# Side-chain swaps in an antibody Fv against SdhE

The target was SdhE from a gammaproteobacterium, a small assembly factor that helps attach the FAD cofactor to succinate dehydrogenase. The site on it took in an arginine-bearing loop, the helix after that loop, and neighbouring stretches from later in the chain.

Target sequence: MVESVLGSDLPPLGQLRWQCRRGMLELDYILIGFLDQHYPELPVEDKHLFVRMLDFEDQLLLDWVMGNVVPSDTNIRRLVGLMQKELKTT

Starting antibody Fv: VH: QVQLVQSGAEVKKPGASVKVSCKASGYTITNLFMNWVRQAPGQGLEWMGWIFPKIGKTNYAQKVQGRVTMTADTSTSTAYMDLRSLRSDDTAVYYCARLVSSTSPNYYDVWGQGTTVTVSS VL: DIVMTQTPLSLSVTPGQPASISCKSSQSLLEGGGNTYFYWYLQKPGQPPQLLIYKVSNRYSGVPDRFSGSGSGTDFTLKISRVEAEDVGIYYCMQAQHPPYTFGQGTKVEIK

This is the structural model for those sequences.
Amino acid sequence: MVESVLGSDLPPLGQLRWQCRRGMLELDYILIGFLDQHYPELPVEDKHLFVRMLDFEDQLLLDWVMGNVVPSDTNIRRLVGLMQKELKTT
Amino acid sequence: QVQLVQSGAEVKKPGASVKVSCKASGYTITNLFMNWVRQAPGQGLEWMGWIFPKIGKTNYAQKVQGRVTMTADTSTSTAYMDLRSLRSDDTAVYYCARLVSSTSPNYYDVWGQGTTVTVSS
Amino acid sequence: DIVMTQTPLSLSVTPGQPASISCKSSQSLLEGGGNTYFYWYLQKPGQPPQLLIYKVSNRYSGVPDRFSGSGSGTDFTLKISRVEAEDVGIYYCMQAQHPPYTFGQGTKVEIK
Repeated sequence: MVESVLGSDLPPLGQLRWQCRRGMLELDYILIGFLDQHYPELPVEDKHLFVRMLDFEDQLLLDWVMGNVVPSDTNIRRLVGLMQKELKTT
Repeated sequence: QVQLVQSGAEVKKPGASVKVSCKASGYTITNLFMNWVRQAPGQGLEWMGWIFPKIGKTNYAQKVQGRVTMTADTSTSTAYMDLRSLRSDDTAVYYCARLVSSTSPNYYDVWGQGTTVTVSS
Repeated sequence: DIVMTQTPLSLSVTPGQPASISCKSSQSLLEGGGNTYFYWYLQKPGQPPQLLIYKVSNRYSGVPDRFSGSGSGTDFTLKISRVEAEDVGIYYCMQAQHPPYTFGQGTKVEIK
């Protein structure tokens, strides 16, 4: 557990940016916006969670972030809530 | 089945404002960008910006930044483009458009019929 | 801003012959994990633009298979294998990779 949250396991930001481009204009905007503006300030464990979230299907990710579907996983729900809140503020 | 229907033609004087509406039917506008594109007489297509209704964010082309406001009313499935301080070179047909970016069902390329705005002194 | 440059700007084609339109972007559109938001539209007189090709090579629903798109990076091509009378109009390329979204100047296609 402790070793899995170390920053050395995280992909480089350039690779994450590639992974955030999902082929849906709206989803790309949300993911890249969050990656650029908030991801660097996340705790390491939340960075790993974000990276794992990128393994989910595009429609599910969009539905989560848009609030159409509530994630069952408590940690995913919290991170999605942060994404929704931070992208609305500017 | 999916369509965008825009408000009627407008004739305006320089310095006035115009607000064009774009009503969607056959889908909910909330989760997708609504783009606005204009075309001056005999000219090509020019993107003006988009609104992302769910989060209320907009992205405007620099040429119209400061003069344009794009809004959406999700309860009526209607997007609006308000262009202020009109000049003669704003004379154009204005389109609302939804761009396809996925092969998933319910992602259609849809353009409104266009709204002619004429700005003349 | 990404400038989209089309060639030729005008094309006169004998019916049944092939046609090819080139579009070159001022910046590479490869950035984005393999998804390139590059489009081809046809605008017939008095009508809004209608989509032919999205994401470089994906034919939109209802578009005849005589239309094909290809390319990557900065160089993109629309091909019409056998031009028909209904293909007359102005063809535009468009990128939505990096705002502001930008269109080419258009290519007018006519039948001889």

All structures and outcomes here are computational predictions, and none has been tested in the lab. Binder residues carry VH or VL for the heavy or light chain, and residues without a prefix belong to SdhE. Numbering runs sequentially along each chain and follows no antibody scheme.

## 1. VL N35I

VL N35, in CDR-L1, hydrogen-bonded to the backbone of SdhE's R21 and rested against G23. The VL N35I variant was predicted to bind on par with the starting design, which remained the running best.

Isoleucine kept the G23 contact but lost the hydrogen bond, and VH I55 and VH K57 came away from K88. Apparently the asparagine's bond added little.

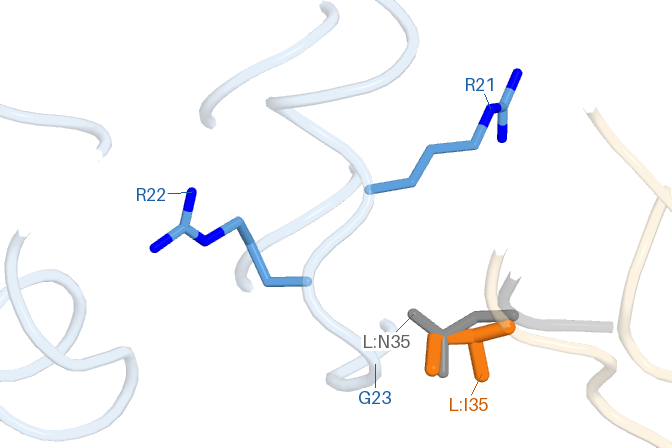
VL N35I beside R21, R22 and G23, with the old side chain in gray, the new one in orange and target residues in blue. The close-ups each come from a single predicted structure, whose polar contacts are dashed; a bond that most other predictions lack is treated as absent in the text.

## 2. VL N35Y

The swap VL N35Y put tyrosine in place of the same asparagine next to R21 and G23. The predicted outcome for binding was an improvement, and this became the running best.

Tyrosine lay against R21, R22 and G23. A broad, flat ring probably covered this loop better than asparagine or isoleucine could, helped by glycine leaving the backbone exposed.

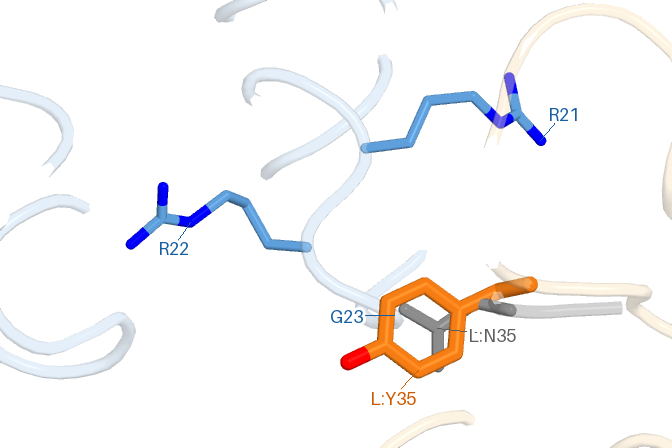
VL N35Y with target residues R21, R22 and G23.

## 3. VH W50Y

VH W50, in CDR-H2, leaned on Y29 in the target helix. With VH W50Y included, the binder was expected to underperform the running best, so tryptophan stayed.

Tyrosine only grazed Y29, suggesting that the larger double ring was needed to span the gap.

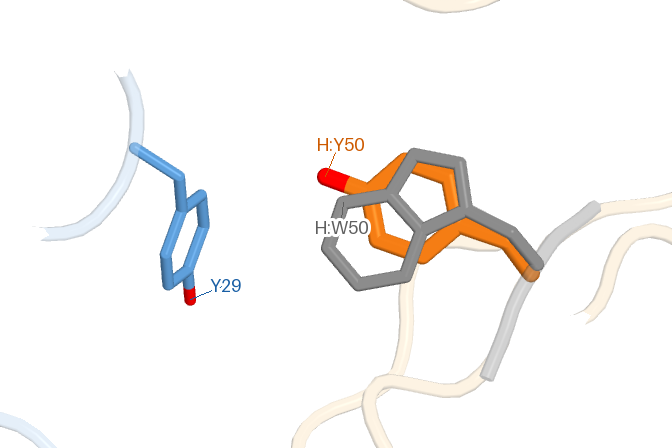
VH W50Y next to the target's Y29.

## 4. VL G32S

VL G32, in CDR-L1, made only faint contact with W18 and R21. The VL G32S variant showed modelled binding level with the running best and was set aside.

Serine just brushed W18. Its hydroxyl seemed to find nothing useful at this edge of the site.

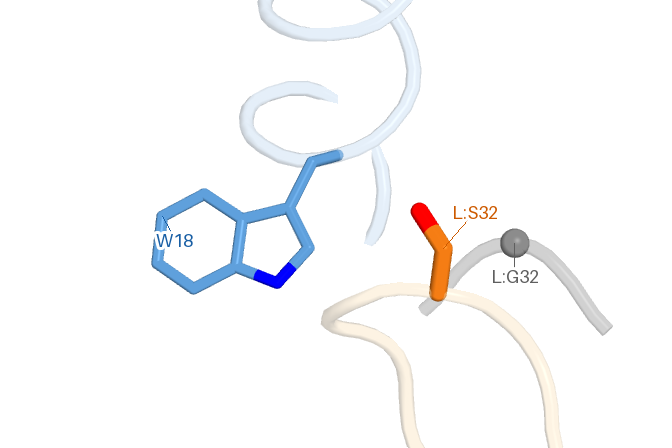
VL G32S near the target's W18, with the old binder laid onto the new pose.

## 5. VH F33L

VH F33, in CDR-H1, sat against L25, E26 and Y29, and its backbone hydrogen-bonded to E26. The swap VH F33L brought a decline in predicted binding and was dropped.

Leucine held on to E26 but lost L25 and Y29. Elsewhere, VH I55 reached Y29 and VH Y107 lost its hydrogen bond to Q59. Possibly too little was gained in return for the ring's contacts.

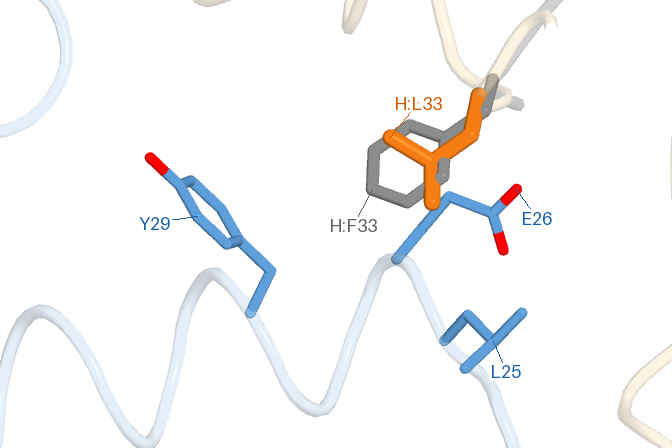
VH F33L with target residues L25, E26 and Y29.

## 6. VL Q97E

VL Q97, in CDR-L3, scarcely reached R21. With VL Q97E in place, the binder was predicted to outbind the running best, and the swap was carried forward.

Glutamate formed a salt bridge with R21. Nearby, VL E31 settled against that arginine, and VL Y35 gained hydrogen bonds to the backbones of R22 and G23. Glutamine and glutamate have nearly the same shape, so the negative charge was the likely cause.

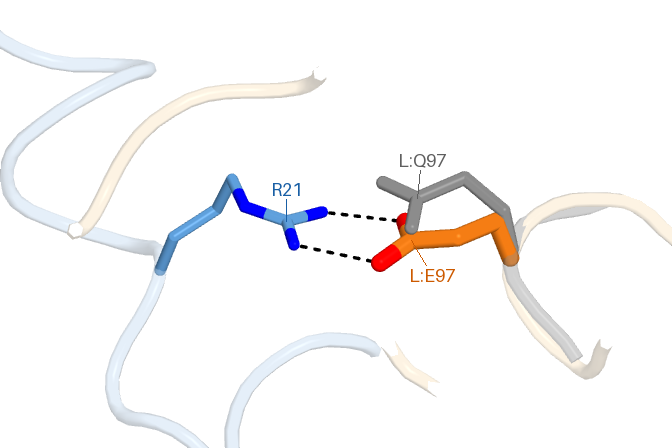
VL Q97E beside the target's R21.

## 7. VL E31Q

VL E31, in CDR-L1, lay against R21 and hydrogen-bonded to it through its own backbone. The VL E31Q variant was expected to bind about as well as the running best, which stood.

Glutamine still touched R21, though without the hydrogen bond. Charge seemed to matter less here than at VL 97, where it supported a salt bridge.

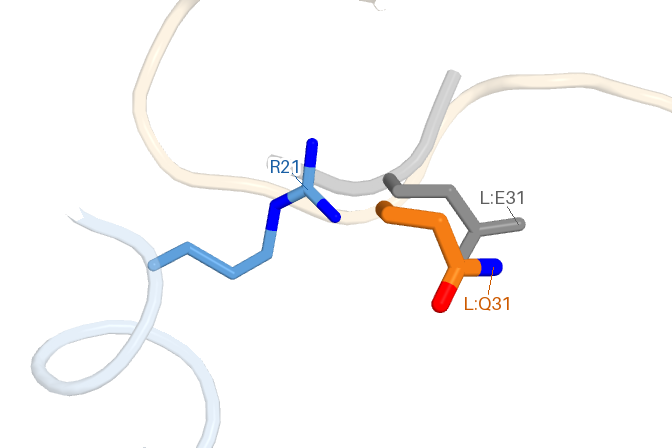
VL E31Q beside the target's R21.

## 8. VL Y35W

VL Y35 now covered R21, R22 and G23, with hydrogen bonds to that stretch of backbone and to the side chains of R21 and D28. The swap VL Y35W left computed binding essentially unchanged, and tyrosine was retained.

Tryptophan covered the same residues, but its hydrogen bonding was limited to a backbone link with R21. VL Y37 traded a bond to the L25 backbone for one to G23. The tie suggests that aromatic surface counted for more than tyrosine's hydroxyl.

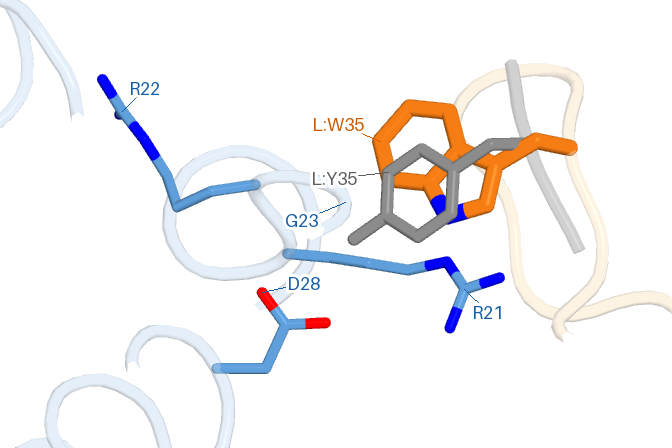
VL Y35W with target residues R21, R22, G23 and D28.

## 9. VH F33Y

VH F33Y added a hydroxyl to the ring that met L25, E26 and Y29. With this swap, the binder was predicted to fall far behind the running best, so phenylalanine stayed.

The complex could not be modelled with confidence, leaving no new contacts to interpret. One possibility is that the hydroxyl had neither room nor a polar partner.

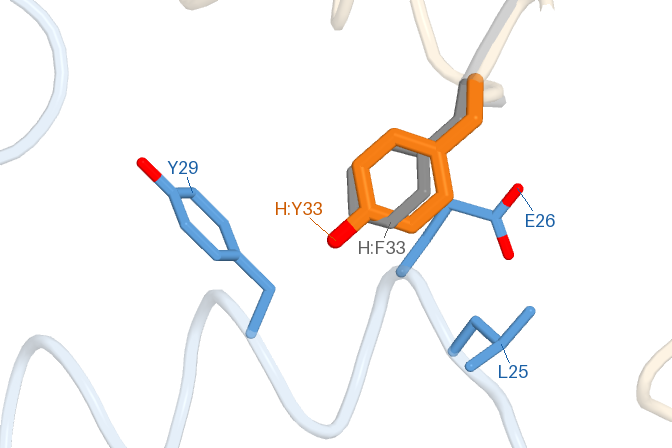
VH F33Y with target residues L25, E26 and Y29.

## 10. VL A96L

VL A96, in CDR-L3, lightly brushed L25. The VL A96L variant showed much weaker predicted binding than the running best and was rejected.

Leucine made no better contact with L25. Meanwhile VH F52 left E26, VL Y35 stopped resting on R21, and VH K57 lost a hydrogen bond to the T90 backbone. Such scattered losses suggest that the extra bulk nudged the whole target out of position.

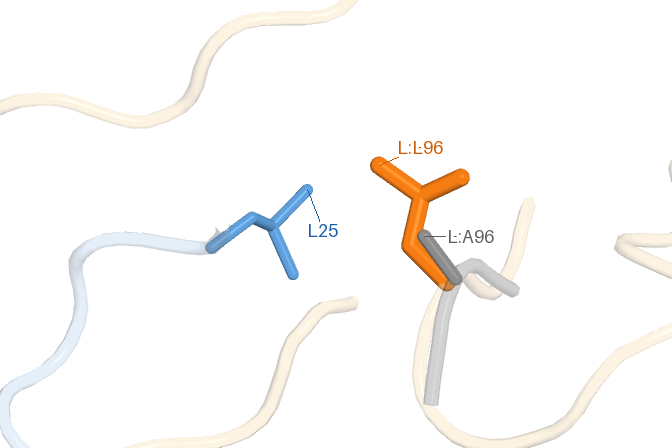
VL A96L next to the target's L25.

## 11. VH F33P

The swap VH F33P put proline where phenylalanine had touched L25, E26 and Y29. The modelled outcome for binding was a decline, and the running best held.

Proline hardly reached E26, and the backbone hydrogen bond was gone, plausibly because proline has no amide hydrogen to donate. VH K57 gained contact with L87 and VH S101 bonded to E26, but contacts with M66, T90 and G23 were lost elsewhere.

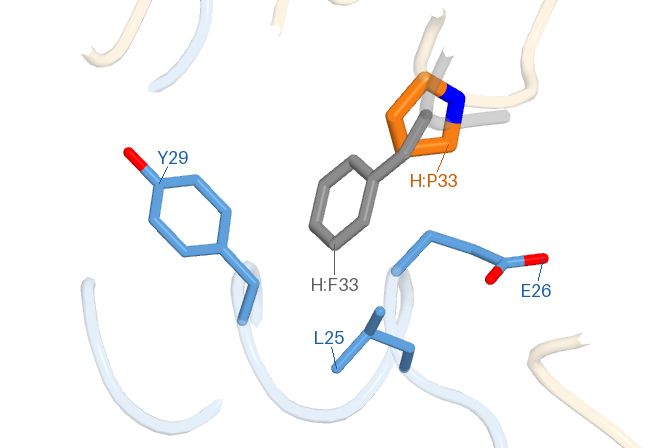
VH F33P with target residues L25, E26 and Y29.

## 12. VH F33A

VH F33A cut the side chain facing L25, E26 and Y29 down to a methyl group. Carrying this swap, the binder was expected to track the running best closely, and it was not adopted.

Alanine kept both the contact and the backbone bond with E26. VH N31 picked up L62 and a hydrogen bond to D63, VH K54 moved from M66 to the G67 backbone, and VH S102 left M24. This rearrangement may have offset the missing ring, but the contacts don't fully explain why alanine fared better than leucine.

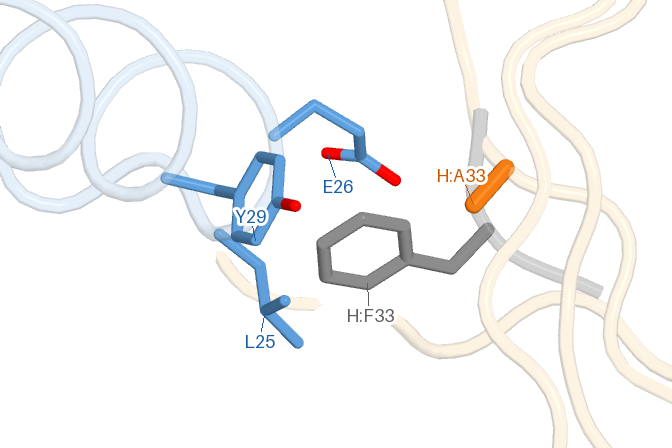
VH F33A with target residues L25, E26 and Y29.

## 13. VH F52L

VH F52, in CDR-H2, nestled among E26, Y29, I30 and M66. The VH F52L variant was predicted to bind more strongly than the running best and took its place.

Leucine kept only M66, and VL E31 eased off R21. However, VH N31 gained contact with L62 and a hydrogen bond to D63, while VH K54 bonded to N68. The smaller side chain may have let the heavy-chain loops settle more comfortably around M66.

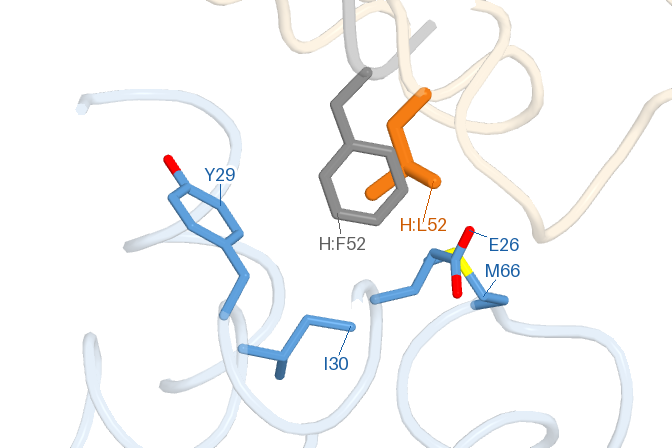
VH F52L with target residues E26, Y29, I30 and M66.

## 14. VH L99V, VH Y107F and VL Y37T

This design combined VH L99V and VH Y107F in CDR-H3 with VL Y37T in CDR-L1. VH L99 had skimmed L25, while VH Y107 touched M24 and hydrogen-bonded to Q59. VL Y37 had pressed against G23, L25 and D28, bonding to D28 and the backbones of M24 and L25. The result was a steep decline in predicted binding, and none of the swaps was kept.

Neither new VH residue held a steady contact, and VL T37 touched only L25. VL Y35 also lost a hydrogen bond to R21, though VH I55 and VH S101 gained contacts. Losing the VL Y37 network is a plausible cause, but no swap was tested alone.

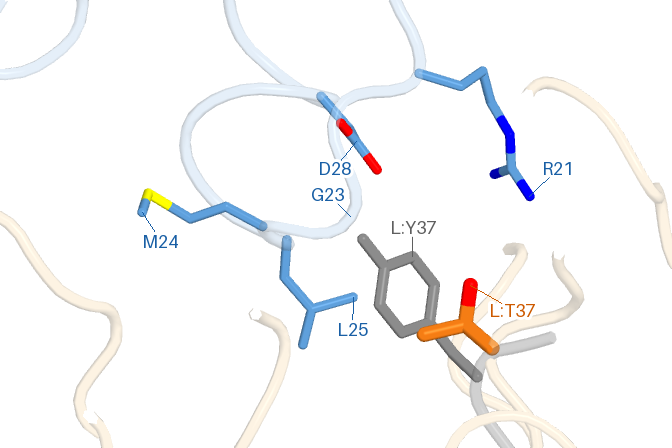
VL Y37T with target residues R21, G23, M24, L25 and D28.

## 15. VH L32H, VH I55F and VH S102T

VH L32H, VH I55F and VH S102T changed one residue in each heavy-chain CDR. VH L32 had rested on E26 and VH I55 on L87, while VH S102 had grazed G23 and M24. With all three included, the binder was predicted to outbind the running best, and it was carried forward.

VH F55 spread across M66, Q84, L87 and K88, VH T102 sat against M24, and VH H32 barely met E26. VH K57 gained L87, while VH N31 lost L62, D63 and N68. Wider nonpolar contact probably helped, though the credit belongs to the swaps as a group.

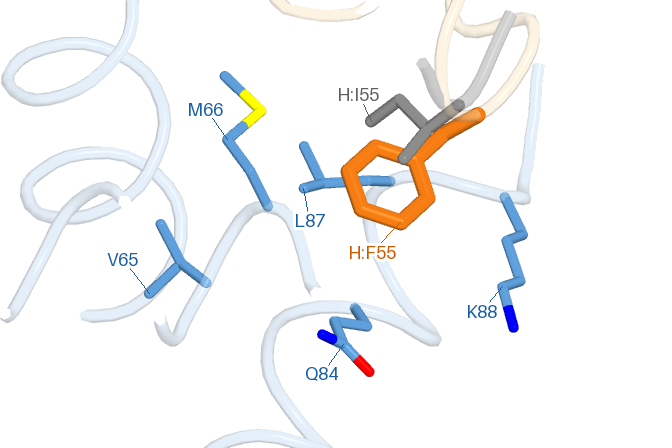
VH I55F with target residues V65, M66, Q84, L87 and K88.

## 16. VH H32Y

VH H32, in CDR-H1, had only a glancing contact with E26. The VH H32Y variant showed computed binding on par with the running best, so histidine stayed.

Tyrosine lay against M24 and E26, while VH K54 gained contact with M66 and VH Y107 with M24. The contacts don't explain why these additions brought no benefit.

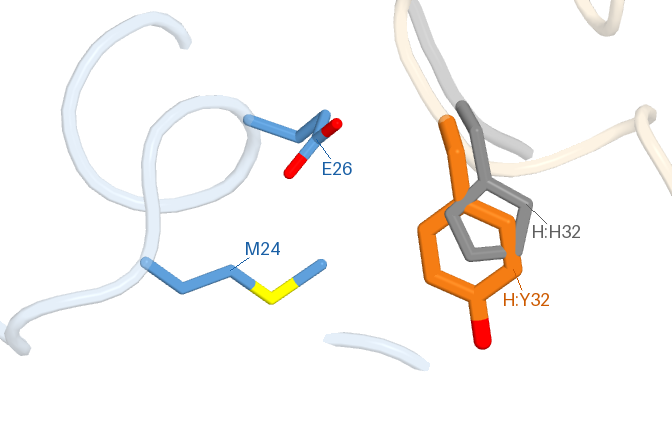
VH H32Y with target residues M24 and E26.

## The overall best

Design 15 came out on top, with predicted binding far better than the start. It carried VL N35Y, VL Q97E, VH L32H, VH F52L, VH I55F and VH S102T, and its interface was modelled with confidence.

Final sequence: VH: QVQLVQSGAEVKKPGASVKVSCKASGYTITNHFMNWVRQAPGQGLEWMGWILPKFGKTNYAQKVQGRVTMTADTSTSTAYMDLRSLRSDDTAVYYCARLVSTTSPNYYDVWGQGTTVTVSS VL: DIVMTQTPLSLSVTPGQPASISCKSSQSLLEGGGYTYFYWYLQKPGQPPQLLIYKVSNRYSGVPDRFSGSGSGTDFTLKISRVEAEDVGIYYCMQAEHPPYTFGQGTKVEIK

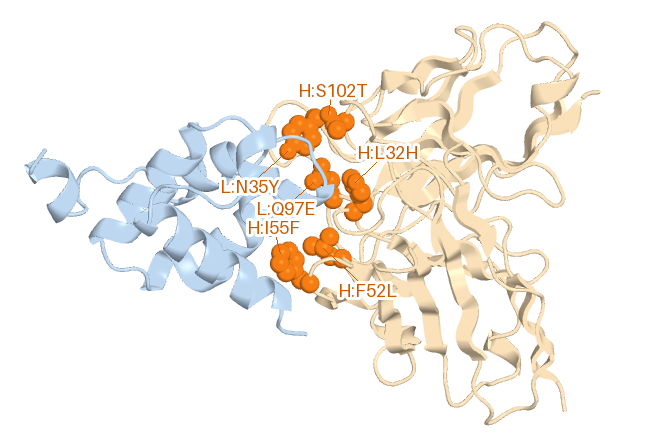
The whole final complex, with SdhE in pale blue, the binder in pale orange and side chains that differ from the start as orange spheres.

## What SdhE wants from a binder

Along the loop from R21 to M24, the predictions favor an aromatic ring at VL 35, either tyrosine or tryptophan, and glutamate at VL 97 to pair with R21. They also support keeping VL Y37, which bonded to D28 and the target backbone, although it was only ever swapped alongside other residues.

Against the helix bearing L25, E26 and Y29, they favor tryptophan at VH 50 and phenylalanine at VH 33, where alanine was also tolerated. Toward M66 and L87, they prefer leucine to phenylalanine at VH 52, and favor phenylalanine at VH 55 as part of a set with VH H32 and VH T102.

The predictions argue against leucine, proline and especially tyrosine at VH 33, tyrosine at VH 50, and the combination of VH L99V, VH Y107F and VL Y37T. They also favor leaving VL 96 small, since leucine there added no contact and cost a great deal of predicted binding.